The starting design was a nanobody (VHH) aimed at a head-tail connector protein from Clostridium, whose sequence here may cover just one domain. All structures and binding effects described are computed, and none was measured. Residues are numbered sequentially along each chain, not by an antibody scheme.

Target: MELGELKPKLNIDYDDDDVDLQFYMDAAQAYIDKSVGEGYKTDDKLIKISELALQKLVSDMYNNKSAYISAQVKKDNIISTIFSLLGNATELVEE

Starting nanobody: QVQLQESGGGLVQAGGSLRLSCAASGNTFGIDLMGWYRQAPGKEREFVAAIFDSGTTFYADSVKGRFTISRDNAKNTVYLQMNSLKPEDTAVYYCASAKGGYWGQGTQVTVSS

In silico complex, binder last:
Amino acid sequence: MELGELKPKLNIDYDDDDVDLQFYMDAAQAYIDKSVGEGYKTDDKLIKISELALQKLVSDMYNNKSAYISAQVKKDNIISTIFSLLGNATELVEE
Amino acid sequence: QVQLQESGGGLVQAGGSLRLSCAASGNTFGIDLMGWYRQAPGKEREFVAAIFDSGTTFYADSVKGRFTISRDNAKNTVYLQMNSLKPEDTAVYYCASAKGGYWGQGTQVTVSS
Repeated sequence: MELGELKPKLNIDYDDDDVDLQFYMDAAQAYIDKSVGEGYKTDDKLIKISELALQKLVSDMYNNKSAYISAQVKKDNIISTIFSLLGNATELVEE
Repeated sequence: QVQLQESGGGLVQAGGSLRLSCAASGNTFGIDLMGWYRQAPGKEREFVAAIFDSGTTFYADSVKGRFTISRDNAKNTVYLQMNSLKPEDTAVYYCASAKGGYWGQGTQVTVSS
């Protein structure tokens, strides 16, 4: 997901925070990949689903800088379900 | 306004180690995420590692297990311990901070085979 795709989803229409948002995106992407592996990246549908998790994580970082990202993932049923889906795809790739 | 100053770059042989530092000065209130990007010749800048003020760390897959990011909040300084260096790690390493979008000037790391 590119920054230009993320900003409208977060209702951000100005450029002042682009460096911050990109940094949060990169960190959130690394967190997802560490948590679930990269096997999901072979399936376009799972890539699209992973972007929902990315969007939520970046929104939380941008708006709630005191919150732990890992605690937020554990409390959010939608995010934890997405992580389970993405992790299952990694196991299937290994055969 | 924040200034980021990197240090610790240099030339090292493959398998060696370097420790980078990045000190933040100025109005550092509100900075939450600090970290490192790198840009190799002819390549796009890529994420390396980041650390929140809470201590939560993030690593690019290419450096996981070899690099360790840490931070000293009292000094507003982050460190990148780079072990088991490979020629592929050769790049200019840039410090970055969130809340304000600041970049350092970069420090060259060269890993010879």

The nanobody lay against a largely helical face of the target. Its Leu33, Tyr37, Phe47, Ala50 and Ala96 gathered around target Phe23, while its Asp32, Leu33, Phe52 and Ala98 met target Tyr24. Binder Asp32 hydrogen-bonded to that tyrosine, and binder Tyr37 to target Asp26. In CDR2, Phe58 covered target Ala27, Tyr31, Met61 and Ile69. In CDR3, the backbone of Lys99, Gly100 and Gly101 hydrogen-bonded to target Asp20.

## Candidate 1: position 100

Mutating Gly100 to Phe in CDR3 was predicted to make the nanobody bind far more weakly. The glycine backbone had bonded to target Asp20, and the variant could not be placed reliably. Glycine allows backbone angles and close approaches that other residues cannot manage, so the ring may have distorted or crowded the loop.

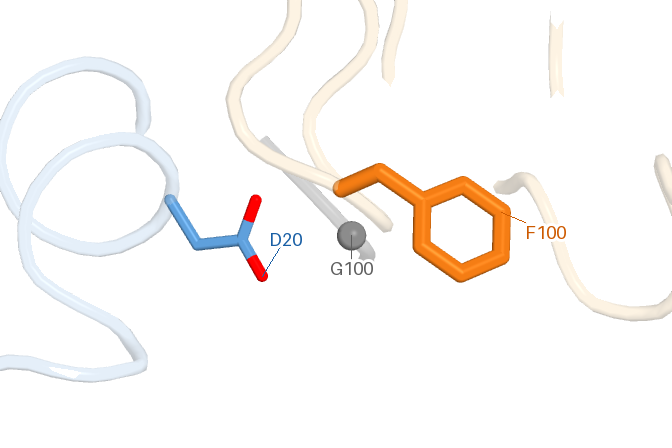
Gly100 to Phe, overlaid on the earlier design's pose near target Asp20, with the old side chain gray, the new one orange and target residues blue. Each close-up shows one of several predicted models, with close polar atoms joined by dashes; the text follows the consensus of the predictions, so the two can differ.

## Candidate 2: position 33

With Leu33 to Ser in CDR1, the nanobody underperformed badly in silico. Leucine had rested against both target Phe23 and Tyr24, whereas the serine variant gave no dependable pose. A short polar side chain probably could not replace that hydrophobic cover.

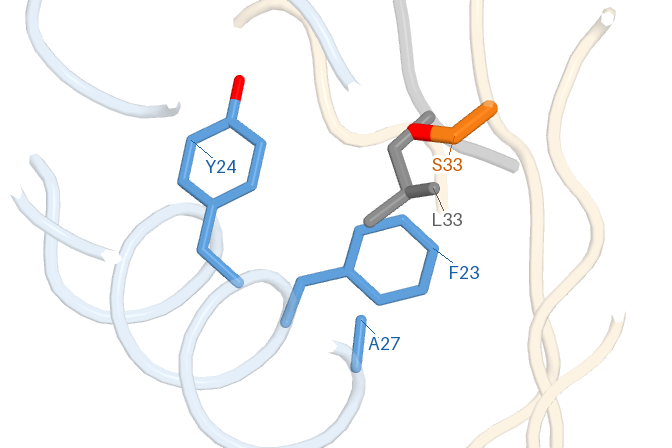
Leu33 to Ser, with target Phe23, Tyr24 and Ala27.

## Candidate 3: position 96

Ala96 to Ile, at the base of CDR3, was expected to help binding. Both residues touched target Phe23, and binder Ala98 now reached that ring too. The larger, branched side chain likely filled spare room beside it. This became the best design so far.

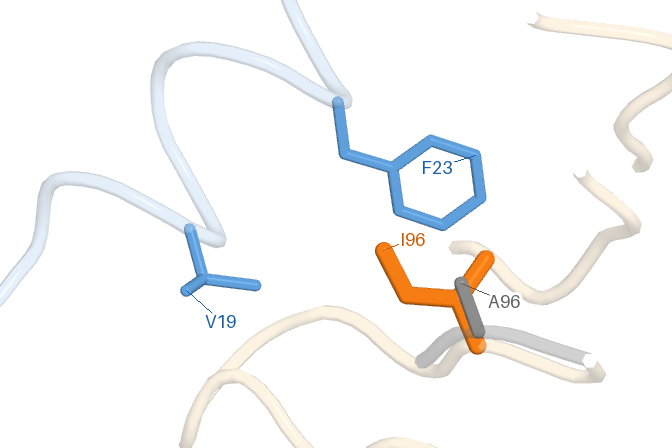
Ala96 to Ile, with target Val19 and Phe23.

## Candidate 4: position 52

Phe52 to Leu in CDR2 greatly underperformed the Ile96 design in silico and was set aside. Phenylalanine had leaned on target Met61, but leucine met target Ile69 instead, and binder Phe47 lost touch with target Phe23. In this background, the smaller side chain may have let the nanobody shift on the helices.

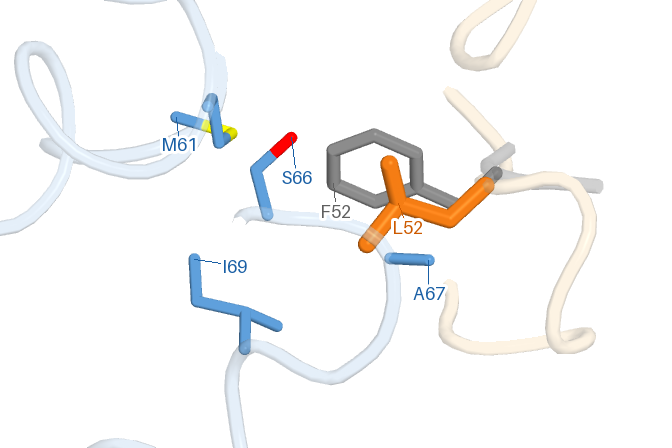
Phe52 to Leu, with target Met61, Ser66, Ala67 and Ile69.

## Candidate 5: position 32

Changing Asp32 to Asn in CDR1 left predicted binding about the same. Asparagine kept the packing and hydrogen bond with target Tyr24, and its amide, which can donate as well as accept, added bonds to target Asn64 and the Met61 backbone. Binder Lys99 lost its backbone bond to target Asp20, perhaps offsetting the gains. Asp32 stayed.

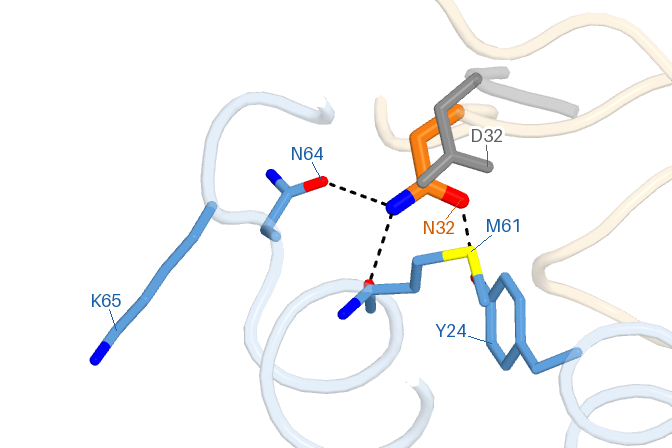
Asp32 to Asn, with target Tyr24, Met61, Asn64 and Lys65.

## Candidate 6: position 98

Ala98 to Glu in CDR3 was expected to hurt binding severely. Alanine had nestled against target Phe23 and Tyr24, while glutamate kept only Tyr24, forming a hydrogen bond with it. Binder Asp32 lost its hold on that tyrosine, and binder Phe47 left target Phe23. The long, charged side chain seemed to disrupt more than it supplied.

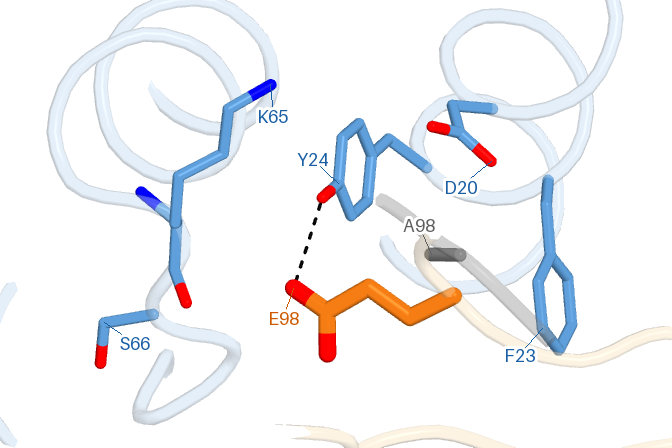
Ala98 to Glu, with target Asp20, Phe23, Tyr24, Lys65 and Ser66.

## Candidate 7: position 100

The candidate carrying Gly100 to Glu was predicted to bind much more weakly. No convincing pose emerged to preserve the backbone bond to target Asp20. Repulsion between the acids was possible, but the similar result with uncharged phenylalanine suggested that losing glycine mattered in itself.

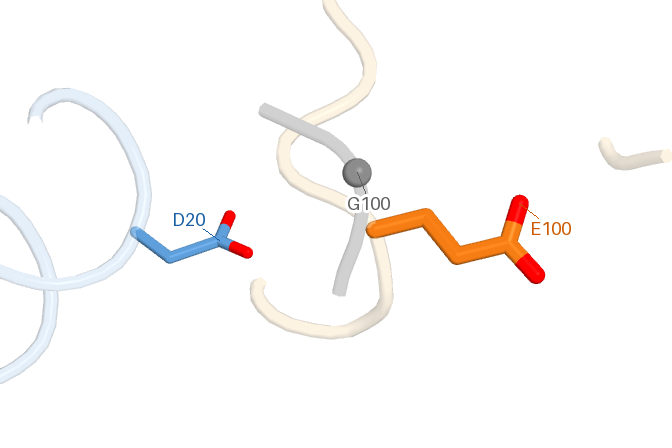
Gly100 to Glu, with target Asp20.

## Candidate 8: position 98

Ala98 to Ser underperformed in silico. Serine still touched target Tyr24 but gave up Phe23, as did binder Phe47, and binder Lys99 lost its bond to the target Tyr62 backbone. Since serine is barely larger than alanine, the site appeared to prefer a nonpolar residue as well as a small one.

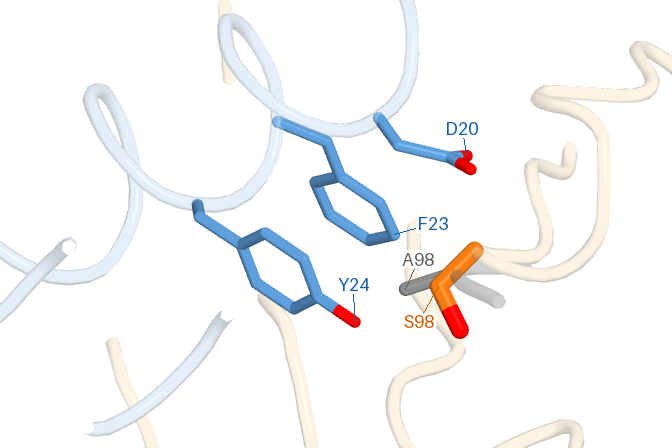
Ala98 to Ser, with target Asp20, Phe23 and Tyr24.

## Candidate 9: position 58

Predicted binding became far weaker with Phe58 to Tyr in CDR2. The ring kept target Tyr31 and picked up Ala30 but left Ala27, Met61 and Ile69. Binder Phe52 and Phe47 also came away from target Met61 and Phe23, respectively. The added hydroxyl probably fitted poorly in this hydrophobic patch and displaced the ring.

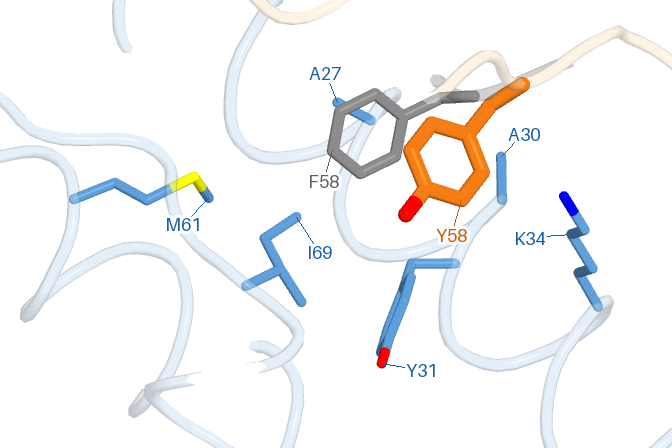
Phe58 to Tyr, with target Ala27, Ala30, Tyr31, Lys34, Met61 and Ile69.

## Candidate 10: position 100

Gly100 to Leu was expected to hurt binding greatly. Leucine only grazed target Asp20, without the backbone bond glycine had made, and packing by binder Asp32 and Phe47 on the target's aromatic pair was lost. Aromatic, acidic and aliphatic replacements had all fared poorly, pointing to a need for glycine's small size or flexibility.

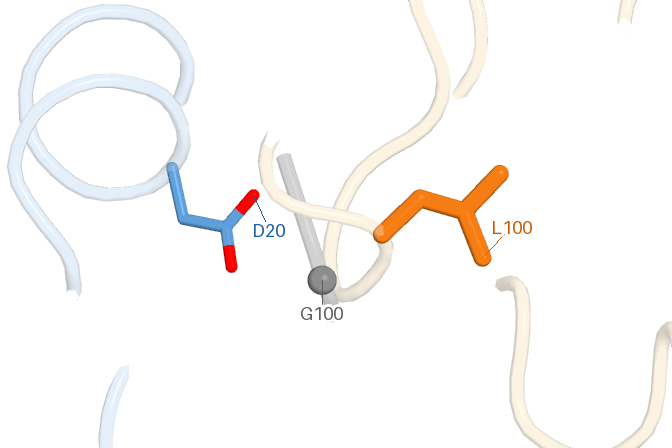
Gly100 to Leu, with target Asp20.

## Candidate 11: position 98

In silico, Ala98 to Ile underperformed by a wide margin. Alanine had fitted against target Phe23 and Tyr24, but with isoleucine the complex could not be modelled with confidence. Hydrophobicity alone was apparently not enough, and the branched side chain was probably too bulky.

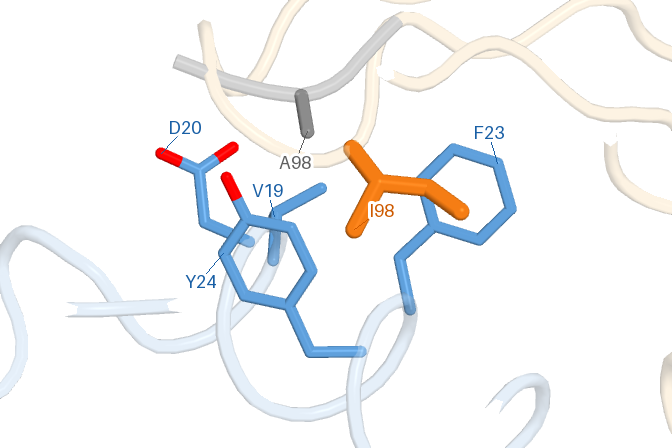
Ala98 to Ile, overlaid on the earlier design's pose, with target Val19, Asp20, Phe23 and Tyr24.

## Candidate 12: position 98

Mutating Ala98 to Lys led to much weaker predicted binding. Lysine kept target Tyr24 and reached Lys65, bonding to its backbone, but abandoned Phe23. As with glutamate, binder Asp32 lost target Tyr24 and binder Phe47 lost target Phe23. Similar damage from opposite charges implicated size more than the sign of the charge.

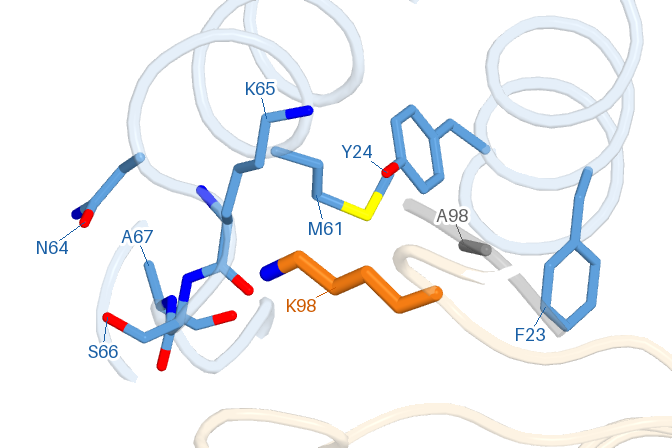
Ala98 to Lys, with target Phe23, Tyr24 and the nearby Asn64 to Ala67 stretch.

## Candidate 13: position 101

Gly101 to Leu in CDR3 underperformed heavily in silico. This glycine had also offered its backbone to target Asp20, and the variant had no trustworthy pose. A side chain here may have prevented the loop from settling around that acid.

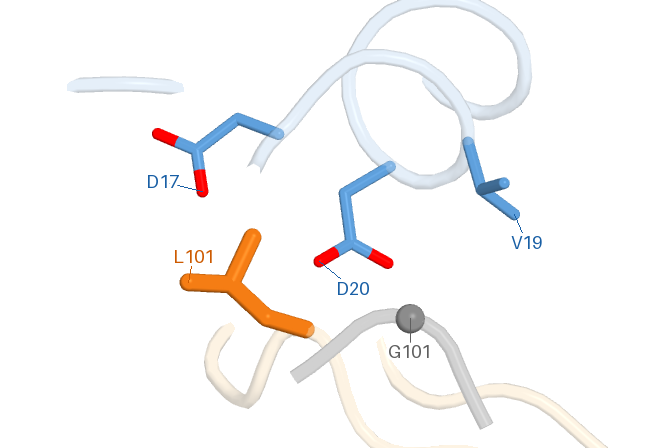
Gly101 to Leu, with target Asp17, Val19 and Asp20.

## Candidate 14: position 101

With Gly101 to Arg, the nanobody was predicted to bind far more weakly. Arginine retained the backbone bond to target Asp20 and formed salt bridges with target Asp16 and Asp17. However, binder Asp32, Phe47 and Phe58 lost their packing on target Tyr24, Phe23 and Ala27, respectively. Accommodating a large residue likely shifted the central interface, at a cost that peripheral charge pairs did not repay.

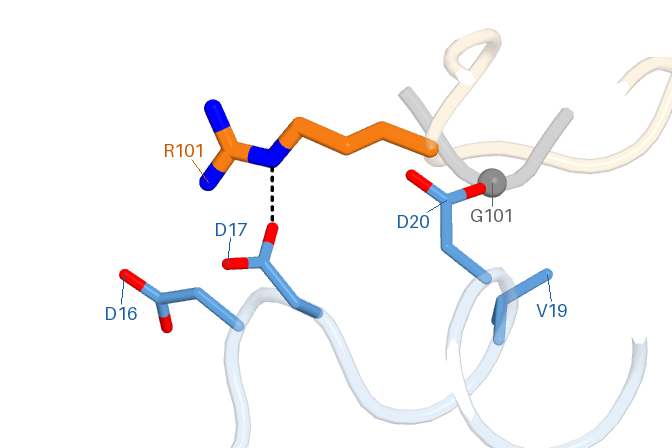
Gly101 to Arg, with target Asp16, Asp17, Val19 and Asp20.

## Candidate 15: position 97

Ser97 to Ala in CDR3 outperformed the best design so far in silico and replaced it. Neither residue more than brushed target Asp20 and Phe23, so direct contacts did not explain the gain. Elsewhere, binder Phe47 gained target Ala27, binder Phe52 gained target Tyr24 and binder Ala98 gained target Asp20, while binder Lys99 lost its bonds to target Asp20 and the Tyr62 backbone. Removing the hydroxyl may have let CDR3 settle differently.

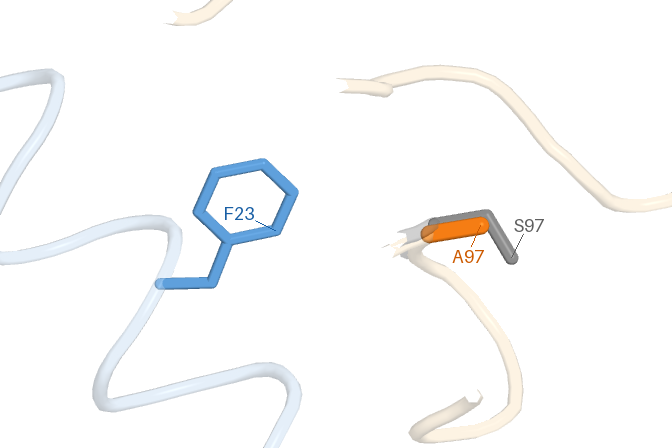
Ser97 to Ala, with target Phe23.

## Candidate 16: position 52

Phe52 to Leu, now made alongside Ile96 and Ala97, left predicted binding essentially unchanged. Leucine kept target Ser66 and Ile69 but lost Tyr24 and Met61. Binder Phe58 also left target Met61, while binder Ser54 gained a bond to the target Ala67 backbone. Unlike in candidate 4, binder Phe47 stayed on target Phe23, suggesting that Ala97 made the interface more tolerant of this mutation. Phe52 was retained.

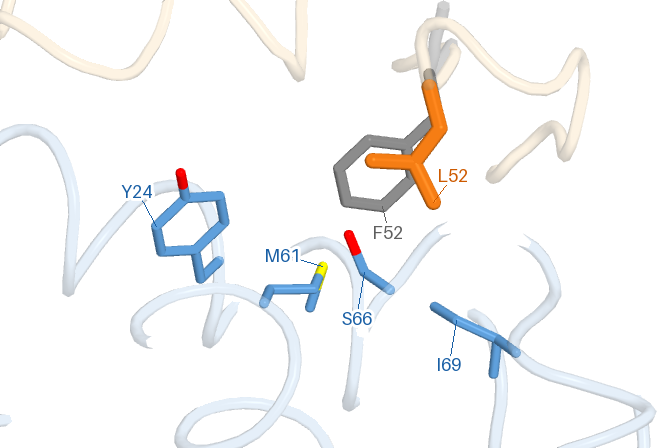
Phe52 to Leu, with target Tyr24, Met61, Ser66 and Ile69.

## Candidate 17: position 30

Gly30 to Ser in CDR1 performed on a par with the best design so far in silico. Neither residue made lasting contact with the target, which probably explained the indifference. The mutation was not carried forward.

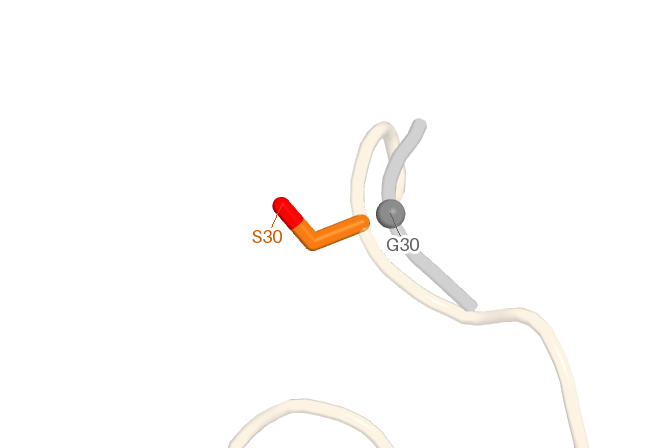
Gly30 to Ser, with no target residue close enough to be drawn.

## The resulting design

The best design overall was candidate 15, combining Ala96 to Ile with Ser97 to Ala. It was predicted to bind more tightly than the start, with moderate confidence in its modelled interface.

Final nanobody: QVQLQESGGGLVQAGGSLRLSCAASGNTFGIDLMGWYRQAPGKEREFVAAIFDSGTTFYADSVKGRFTISRDNAKNTVYLQMNSLKPEDTAVYYCIAAKGGYWGQGTQVTVSS

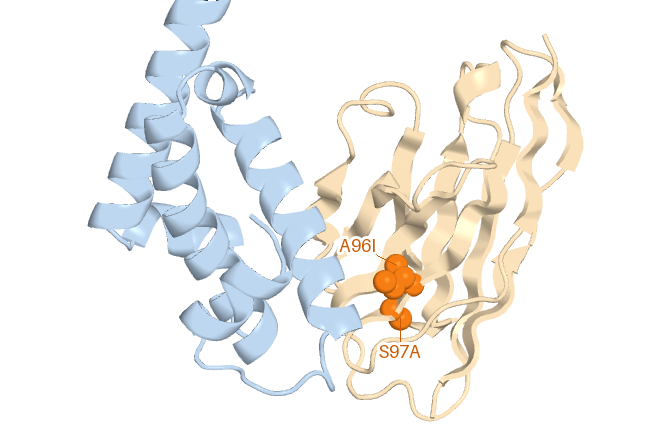
The whole final complex, with the target pale blue, the binder pale orange and side chains that differ from the start as orange spheres.

## What this target wants

The predictions favored close hydrophobic packing around target Phe23 and Tyr24, with leucine at binder position 33, isoleucine at 96 and alanine at 98, supported indirectly by alanine at 97. Binder Phe47 was never mutated, but its contact with target Phe23 vanished in every underperforming candidate that had a reliable pose, making that contact worth watching.

They also favored glycines at binder positions 100 and 101, presenting backbone to target Asp20, and phenylalanine at 58 against target Ala27, Tyr31 and Met61. Phenylalanine was the safer choice at binder position 52, while 32 accepted Asp or Asn and 30 accepted Gly or Ser. Binder Asp61 remained near the like-charged target Glu38, a possible weakness that went untested.

The changes to avoid, by these predictions, were side chains at binder positions 100 and 101, bulk or polarity at 98, a small polar residue at 33 and a hydroxyl on the ring at 58. New hydrogen bonds and salt bridges were not expected to help when they came at the expense of packing on the target's aromatic pair.